User: The target is a Nop domain-containing protein from Archaea.

Target sequence: MDYSCLRLRFGKDRSALPKVVGNAESLSMLASELGVSMPETGPSKSEWKSLREWGESTATFKGKLDRLENAIRELSESHLPSLSIMLGPLLAARLCVEAHGRMRLARLPAGTVQVLGAEKAFFNHLKTGAAPPKHGHIFMHPWISRSPRWVRGKIARTIAAKASIAAKVDAFEGEPWTKAMVEQIDQKIEEIKAANPKPKRRSR

Starting minibinder: MTEEEKKEFLEAFAVFLDAVYEEKKDTFETDDDVIEFFGGFAFGLGKLRREGKIELSDEDIINLLLKFMPNEEKSREFVKEMLQ

Predicted structure:
């Protein structure tokens, strides 16, 4: 079966495909679930078994990854409540792990927080040829990645400063941030965008 | 690491830092901002070194990073602190 039509059906999110394959009791059910025509000749018994086993095993693995991810979210929200509400629990956990703990993260200067993980992404790029995030882990947050390119640096600096403060609050068990603080950060980011509506002309 | 591998890593990382500098140079307000940002790469490079993934001396890392950092004395202290 040509995987290209499945890519078009599922777009970028192909995570549901193994479960759909693993749950299909027949080729006609699978074709119906995928929205494709039945082939003139079906797979051999061996081919069908192999496809089913791939679907079931991959779906099981995905389920285990989802449960692990949820456990990480819960630990991050408990251990890093302010950083988690600000950046989401997974990004908060990445920063914490990269810094070797929340106390160490709290002691890093904001500029250093801004670049946490950049060397690792560079090293992995050299090793695998993958297209890693270009800068520190914080650039994965939509506040930066979805902003106009010419303001991403200023936004990243603002977010790193706020993240550094949030890490201090969490490490010293201060009053956890609420959505009100997140709204203030969001407003500050919109102010930065409004103050810089066009790319700066590059000197030289 | 062989000397060739070390040289290749330093050259590749310097090209990467040049690109980062060109993108970020207009975002900094103070010398301390620049020091914290570029010196911050020492924290991650130190981690890689402790993990055995690179074999760079303190001076190799200092020479790599200080090209982009003001106030040589302060910057050397900052980089050494981050490498700990």
């Amino acid at each position: 079966m040509d995987y290209s039509c499945l890519r078009l059906r599922f777009g970028k999110d192909r995570s549901a495909l193994p479960k759909v394959v693993g749950n299909a009791e027949s080729l006609s059910m699978l074709a119906s679930e995928l929205g494709v025509s039945m082939p003139e000749t079906g797979p051999s018994k061996s081919e069908w078994k192999s496809l089913r086993e791939w679907g079931e095993s991959t779906a099981t693995f995905k389920g285990k990854l989802d449960r692990l991810e949820n456990a990480i979210r819960e630990l991050s929200e408990s251990h890093l409540p302010s950083l988690s509400i600000m950046l989401g629990p997974l990004l908060a956990a990445r920063l914490c792990v990269e810094a070797h703990g929340r106390m160490r993260l709290a002691r890093l200067p904001a500029g250093t927080v801004q670049v946490l993980g950049a060397e690792k992404a560079f090293f992995n790029h050299l090793k695998t040829g993958a297209a890693p995030p270009k800068h520190g882990h914080i650039f994965m947050h939509p506040w930066i990645s979805r902003s106009p390119r010419w303001v991403r640096g200023k936004i990243a600096r603002t977010i790193a400063a706020k993240a550094s403060i949030a890490a201090k609050v969490d490490a010293f068990e201060g009053e956890p941030w609420t959505k009100a603080m997140v709204e203030q950060i969001d407003q500050k980011i919109e102010e930065i965008k409004a103050a810089n509506p066009k790319p700066k002309r590059r000197s030289r | 690491m062989t000397e060739e591998e070390k040289k290749e890593f330093l050259e590749a990382f310097a090209v990467f830092l040049d690109a980062v500098y060109e993108e970020k140079k207009d975002t900094f307000e103070t010398d301390d901002d620049v020091i914290e940002f570029f010196g911050g790469f020492a924290f991650g490079l130190g981690k890689l070194r402790r993990e055995g993934k690179i074999e760079l001396s303190d001076e190799d890392i200092i020479n790599l990073l200080l090209k982009f950092m003001p106030n040589e004395e302060k910057s050397r202290e900052f980089v050494k602190e981050m490498l700990q």

All structures and effects here are computed rather than measured, and come from comparing predicted interfaces.

The first variant is E36N/L45V. Glu36, in the binder's second helix, touches target Pro109 and hydrogen-bonds with Gly111 and Thr112, while Leu45 grazes target Glu119. Does this undermine what the starting design does well?

Advisor: Yes, severely, by the prediction. The variant cannot be placed on the target with confidence, so there are no contacts to explain the loss. The starting design remains the reference.

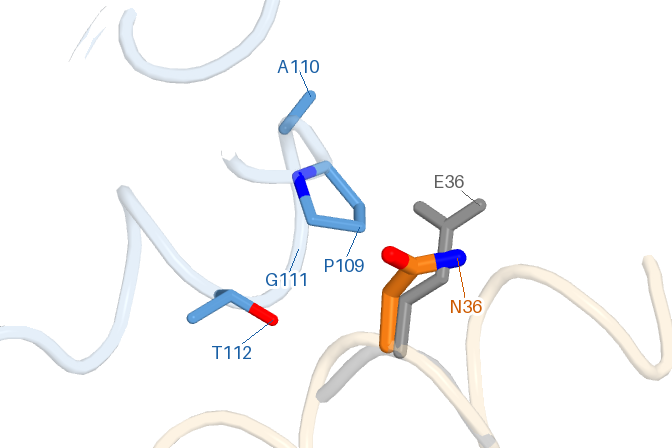
E36N beside target Pro109, Gly111 and Thr112, overlaid on the earlier pose, with the old side chain gray, the new one orange and target residues blue. In every panel, a dashed line is a polar contact in that particular model; the text goes by what most predictions agree on, which may be fewer bonds.

User: Does E23F/F43L/Q84R make a better binder? Phe43 sits against target Ala99, Arg104, Leu108 and Leu116; the other two have no stable contacts.

Advisor: No, a much worse one is predicted. Phe23 reaches target Lys134 and Arg84 brushes Arg104, but Leu43 keeps only Leu108. Binder Glu36 and Lys47 also lose contacts. Leucine may be too small for the ring's site, though the swaps cannot be separated.

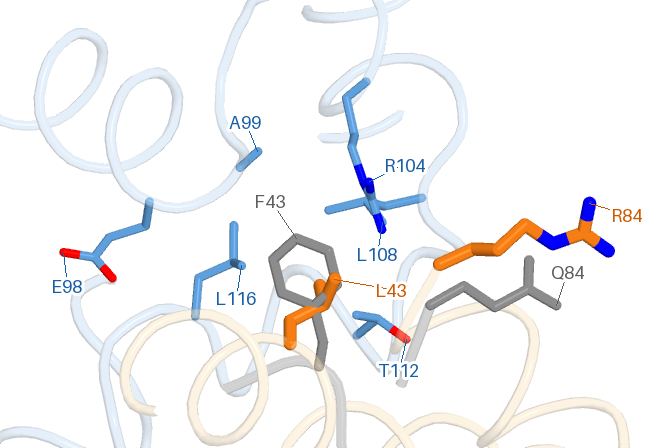
F43L and Q84R near target Ala99, Arg104, Leu108 and Leu116.

User: In F13V/Q84A, Phe13 of the first helix starts against target Phe122, and Gln84 is free. True or false: this variant binds less tightly than the reference.

Advisor: True, as modelled. Val13 still touches target Phe122 and Ala84 stays free. Valine probably covers that aromatic ring less well than phenylalanine does.

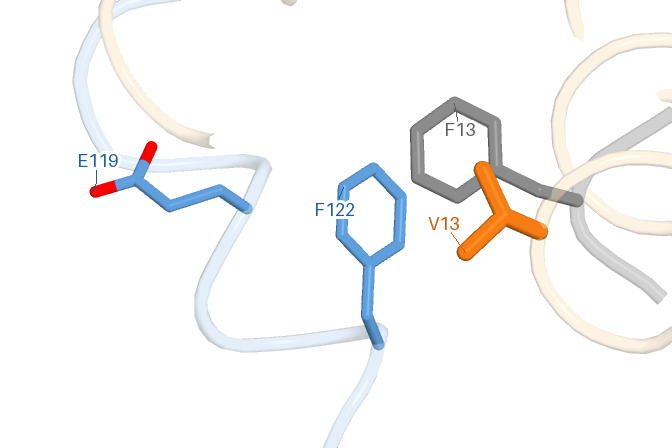
F13V beside target Glu119 and Phe122.

User: Does E23D/F37L bind more tightly or more loosely? Glu23 has no lasting contact, and Phe37 lies on target Gln114 and Val115.

Advisor: More tightly, in the prediction, so it becomes the reference. Leu37 keeps target Val115, Asp23 meets Lys134, and binder Thr27 now touches Lys154. A smaller residue at 37 may let the helices settle closer, or the acid may suit the lysine.

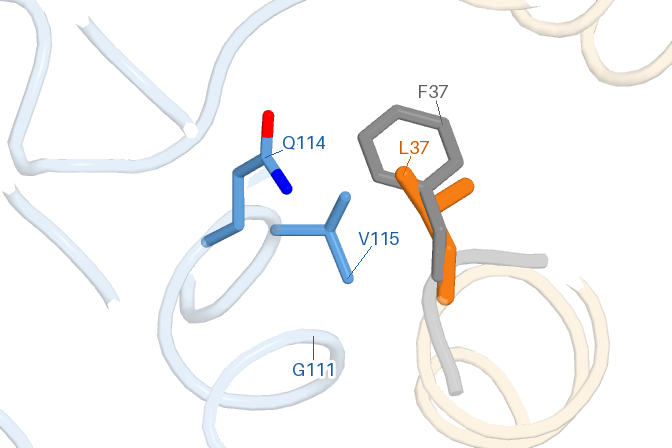
F37L beside target Gly111, Gln114 and Val115.

User: Would F41Q/L48F be a gain or a loss? Phe41 rests on target Val115, and Leu48 on Glu119.

Advisor: A predicted loss. Both contacts survive and Phe48 adds target Phe123, but binder Glu36 loses its backbone-to-backbone hydrogen bond with Thr112. Polar glutamine may be a poor cover for the hydrophobic Val115.

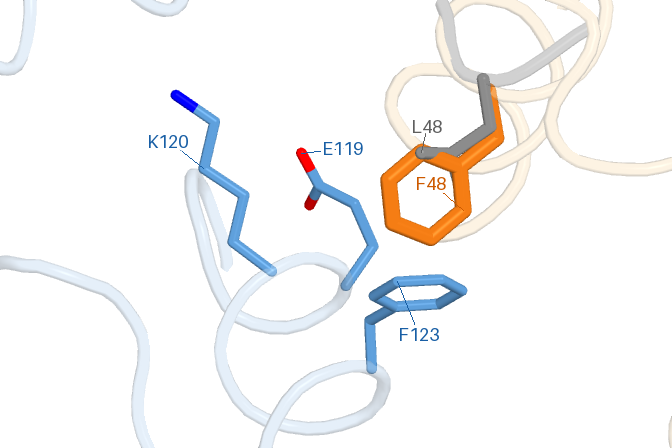
L48F near target Glu119, Lys120 and Phe123.

User: With F13I/D33Q, should we expect improvement? Phe13 contacts target Phe122, and Asp33 forms a salt bridge with target Arg157.

Advisor: No, expect a steep decline, with no reliable bound structure. An aromatic ring and a charge are removed together, and either could matter.

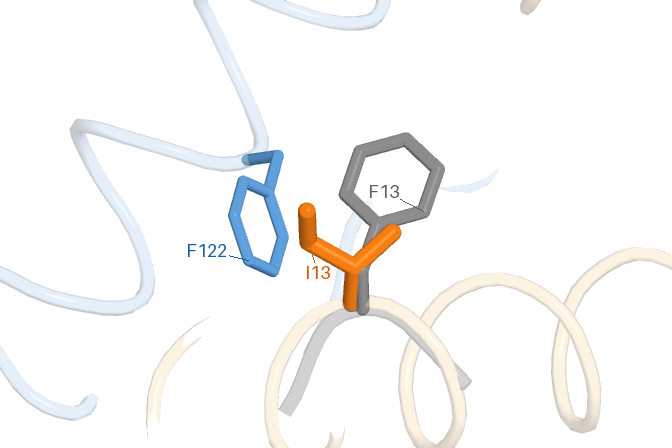
F13I beside target Phe122, overlaid on the earlier pose.

User: D33Q/G44E changes the same partner of target Arg157, along with Gly44, which just brushes target Glu119. Does it undermine the reference?

Advisor: Yes, the predicted damage is large. Gln33 touches target Arg157 without a salt bridge, and binder Glu29 and Glu36 each lose a contact. Glu44 meets target Leu116 and hydrogen-bonds to the Gly117 backbone, but lies close to Glu98 and Glu119. Repulsion among these acids probably compounds the lost charge pair.

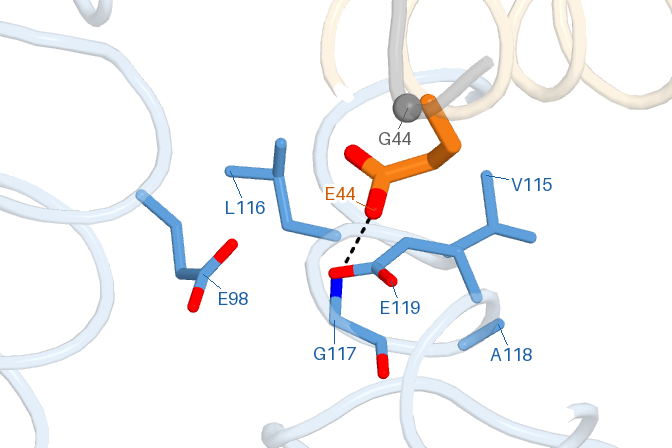
G44E among target Glu98, Leu116, Gly117 and Glu119.

User: Does E22S/L37Y/F41L improve the binder? Glu22 is off the interface, while Leu37 and Phe41 share target Val115.

Advisor: No, it is predicted to be far worse. Ser22 stays free and Leu41 keeps target Val115. Tyr37 touches Gln114 and Val115 and hydrogen-bonds to the Lys134 backbone, but binder Thr27 leaves target Lys154. Restoring a ring at 37 may wedge that region apart.

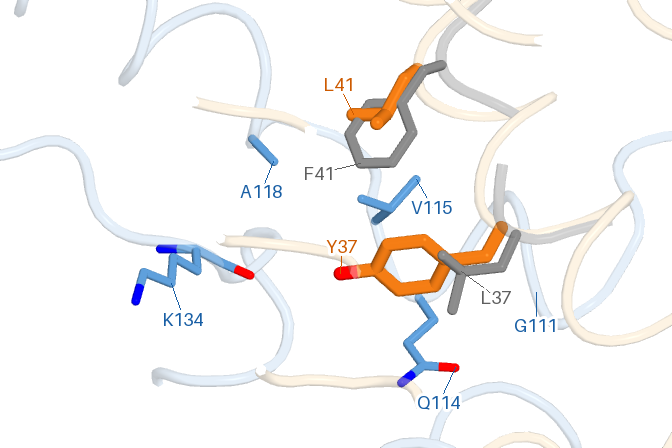
L37Y and F41L near target Gln114, Val115 and Lys134.

User: In A19I/L37Y, Ala19 starts at the edge of target Lys134 and Leu37 on Val115. True or false: binding is weaker than the reference's.

Advisor: True, it is modelled as much weaker. Ile19 leans on target Lys134, Tyr37 covers Gln114 and Val115, and binder Thr27 again loses Lys154. The repeat strengthens the suspicion that tyrosine is too bulky here.

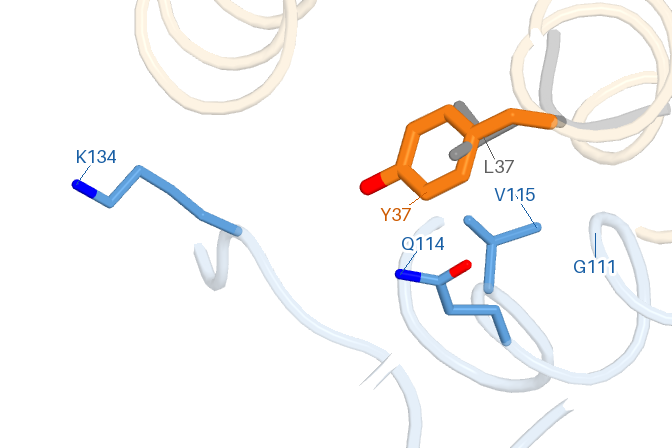
L37Y beside target Gln114, Val115 and Lys134.

User: Is F13I/F43Q tighter or looser? Phe13 lies against target Phe122, and Phe43 against Ala99, Arg104, Leu108 and Leu116.

Advisor: Far looser, according to the model, which finds no trustworthy placement. Removing rings from two separate hydrophobic patches plausibly leaves too little to hold the binder.

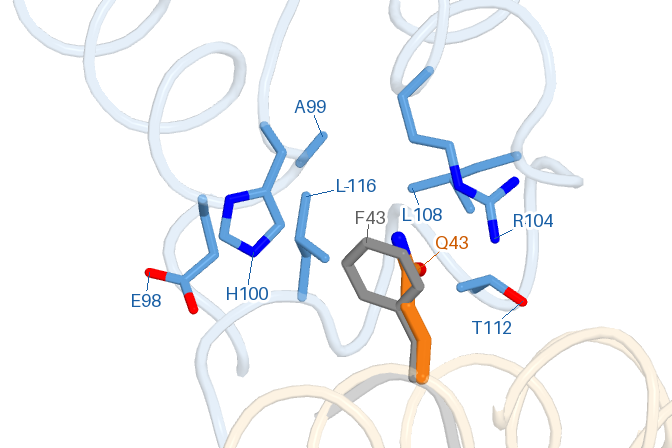
F43Q near target Ala99, Arg104, Leu108 and Leu116, overlaid on the earlier pose.

User: Is F16V/A19V a gain or a loss? Phe16 touches target Phe122 and Pro133, and Ala19 skims Lys134.

Advisor: A computed loss. Val16 keeps both partners and Val19 rests on target Lys134, so the contacts do not explain it. Valine buries less surface than phenylalanine and favors helices less than alanine; either might contribute.

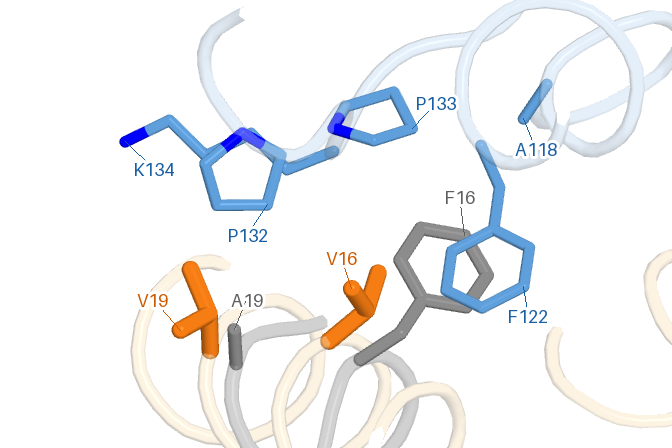
F16V and A19V near target Phe122, Pro133 and Lys134.

User: Should D23G/F43W/G44H improve things? Asp23 touches target Lys134, Phe43 occupies the site around Leu108 and Leu116, and Gly44 grazes Glu119.

Advisor: No, expect a large decline, with no dependable binding position. Enlarging two neighbors may overcrowd that site, and glycine may loosen the first helix, but no contacts are available to check this.

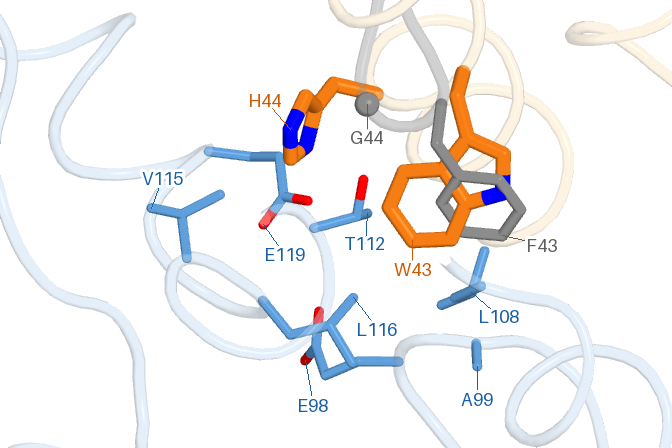
F43W and G44H near target Leu108, Leu116 and Glu119.

User: Does A12I/F13V/K47D undermine the reference? Ala12 and Phe13 contact target Phe122. Lys47 forms a salt bridge with target Glu98, touches His100 and sits near the like-charged Lys120.

Advisor: Yes, heavily, in the prediction. Asp47 pairs with target Lys120 and hydrogen-bonds to His100, but now faces Glu98 with the same charge. Ile12 keeps Phe122, while Val13 hardly reaches it and binder Phe9 loses it. Binder Leu48 also leaves target Glu119. The new salt bridge apparently cannot offset the repulsion and thinner packing.

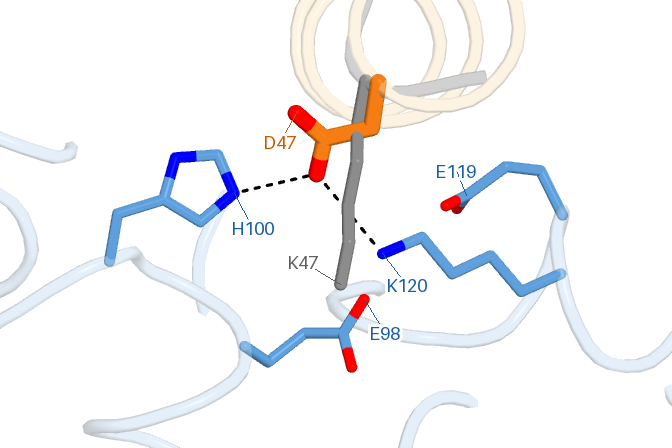
K47D among target Glu98, His100 and Lys120.

User: Does F41G/F43L/L48F make a better binder? Phe41 covers target Val115, Phe43 the Leu108 site, and Leu48 touches Glu119.

Advisor: No, a far worse one by the model. Gly41 loses contact and Leu43 holds only target Leu108, while Phe48 spans Glu119, Phe122 and Phe123. Elsewhere, binder Lys47, Met82 and Gln84 find new partners, though Thr27 and Lys47 each lose one. The gains seem too small to replace two central rings.

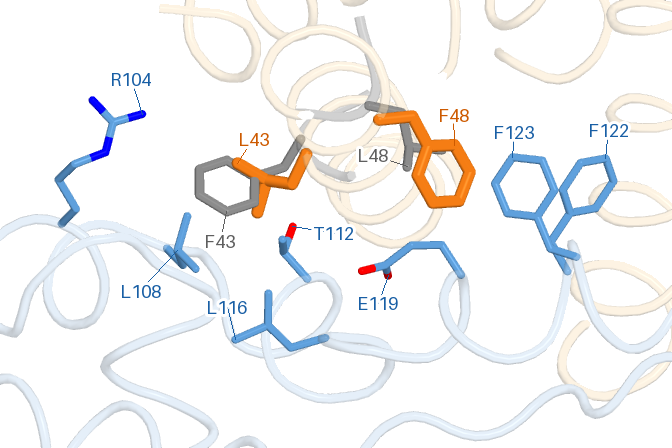
F43L and L48F near target Leu108, Glu119, Phe122 and Phe123.

User: In A19D/K24Y, Ala19 starts just touching target Lys134, and Lys24 hydrogen-bonds to that residue's backbone. True or false: this variant binds less tightly.

Advisor: False, tighter binding is predicted, and it becomes the reference. Asp19 lies against target Lys134. Tyr24 hydrogen-bonds to His135 and contacts Gln114, Phe139 and Gly153. The wider coverage could help, as could a more negative binder surface beside the lysine.

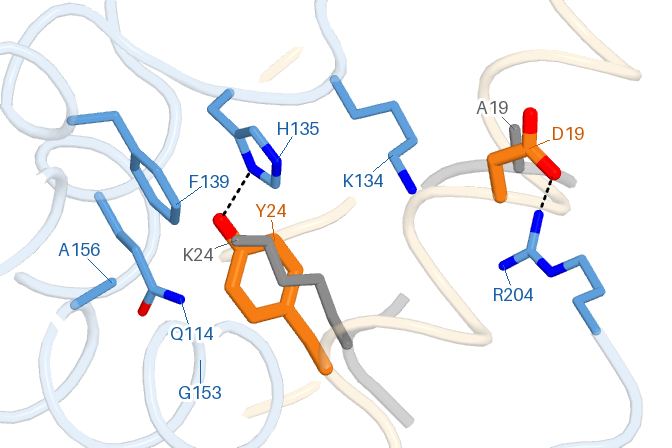
K24Y and A19D near target Gln114, Lys134, His135, Phe139 and Gly153.

User: Is F16Y/L37E/F41E tighter or looser? Phe16 now touches target Phe122 and Lys134, Leu37 touches Val115, and Phe41 both Val115 and Ala118.

Advisor: Much looser, as modelled, and no convincing complex forms. Burying two charges against target Val115 would probably be costly. The effect of the added hydroxyl at 16 cannot be judged separately.

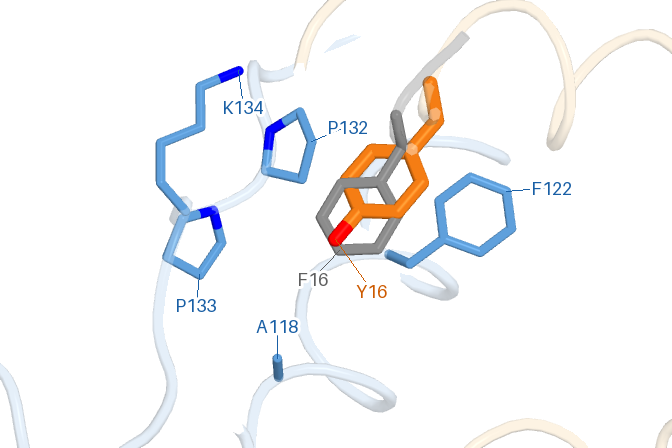
F16Y near target Phe122, Pro133 and Lys134.

User: Would E36R/K53Q be a gain or a loss? Glu36 contacts target Pro109, Gly111 and Thr112, and Lys53, in a loop, rests on target Phe123.

Advisor: A predicted loss. Gln53 keeps target Phe123. Arg36 keeps Pro109 and the backbone bonds to Thr112 but gives up Gly111, and binder Thr27 leaves Gly153. Target Gly111 lies near the start of a helix, where an acid usually fits better than a base, which may explain part of it.

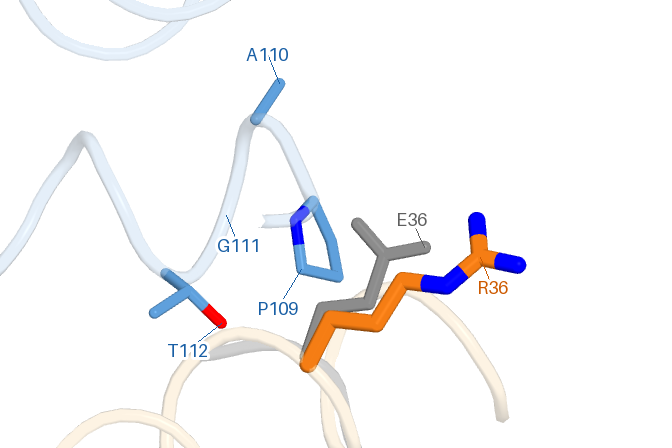
E36R beside target Pro109, Gly111 and Thr112.

User: Should we expect improvement from A14S/D23E/Y24S? Ala14 has no steady contact and Asp23 now touches target His135. Tyr24 hydrogen-bonds to His135 and contacts Gln114, Phe139 and Gly153.

Advisor: Yes, improvement is expected, making this the reference. Ser14 stays free and Ser24 only brushes target Gln114, but Glu23 takes over the His135 hydrogen bond and the contacts with Phe139 and Gly153. Binder Phe16 gains target Ala118 and His135, Thr27 trades Gly153 for Arg157, and Glu36 loses Gly111. Shrinking residue 24 probably makes room for the longer acid, so the swaps may work as a pair.

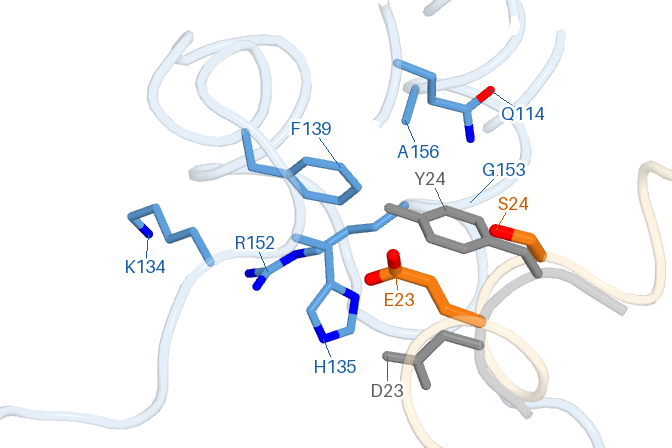
D23E and Y24S near target Gln114, His135, Phe139 and Gly153.

User: Which design is best overall, and what does this target want from a binder?

Advisor: That last variant is best, with a confidently modelled interface and far better predicted binding than the start. It carries A14S/A19D/K24S/F37L, with position 23 back at glutamate.

Final sequence: MTEEEKKEFLEAFSVFLDDVYEESKDTFETDDDVIELFGGFAFGLGKLRREGKIELSDEDIINLLLKFMPNEEKSREFVKEMLQ

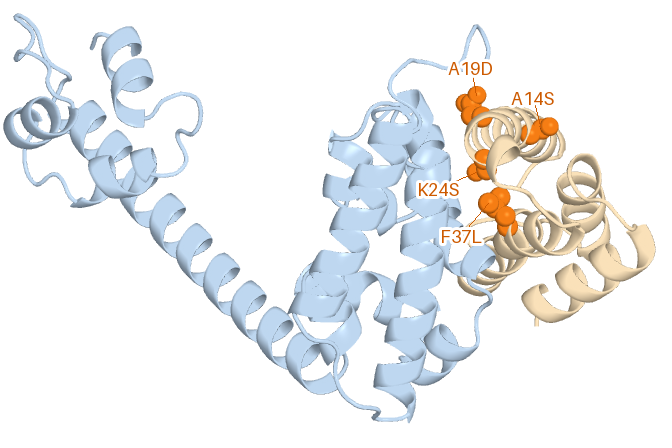
The final complex, with the target pale blue, the binder pale orange and side chains that differ from the start as orange spheres.

The predictions favor two hydrophobic faces. On the binder's first helix, Phe9, Ala12, Phe13 and Phe16 surround target Phe122. On the second, Leu37 and Phe41 cover target Val115, while Phe43 fits against Ala99, Leu108 and Leu116. Phenylalanine is favored at 13, 16, 41 and 43, and the smaller leucine at 37.

Around these faces, the favored binder offers acids to the target's basic side: Glu29 and Asp33 for Arg157, and Asp26 for Lys200. Glu23, with a small neighbor at 24, bonds to target His135. Glu36 holds target Thr112 through its backbone, and Lys47 pairs with target Glu98.

The predictions argue against shrinking the central rings, placing charges over target Val115, using tyrosine at 37, replacing Gly44 with a large or acidic residue, and reversing the charge at 36 or 47. Every swap came with others, so these preferences for single positions remain inferences.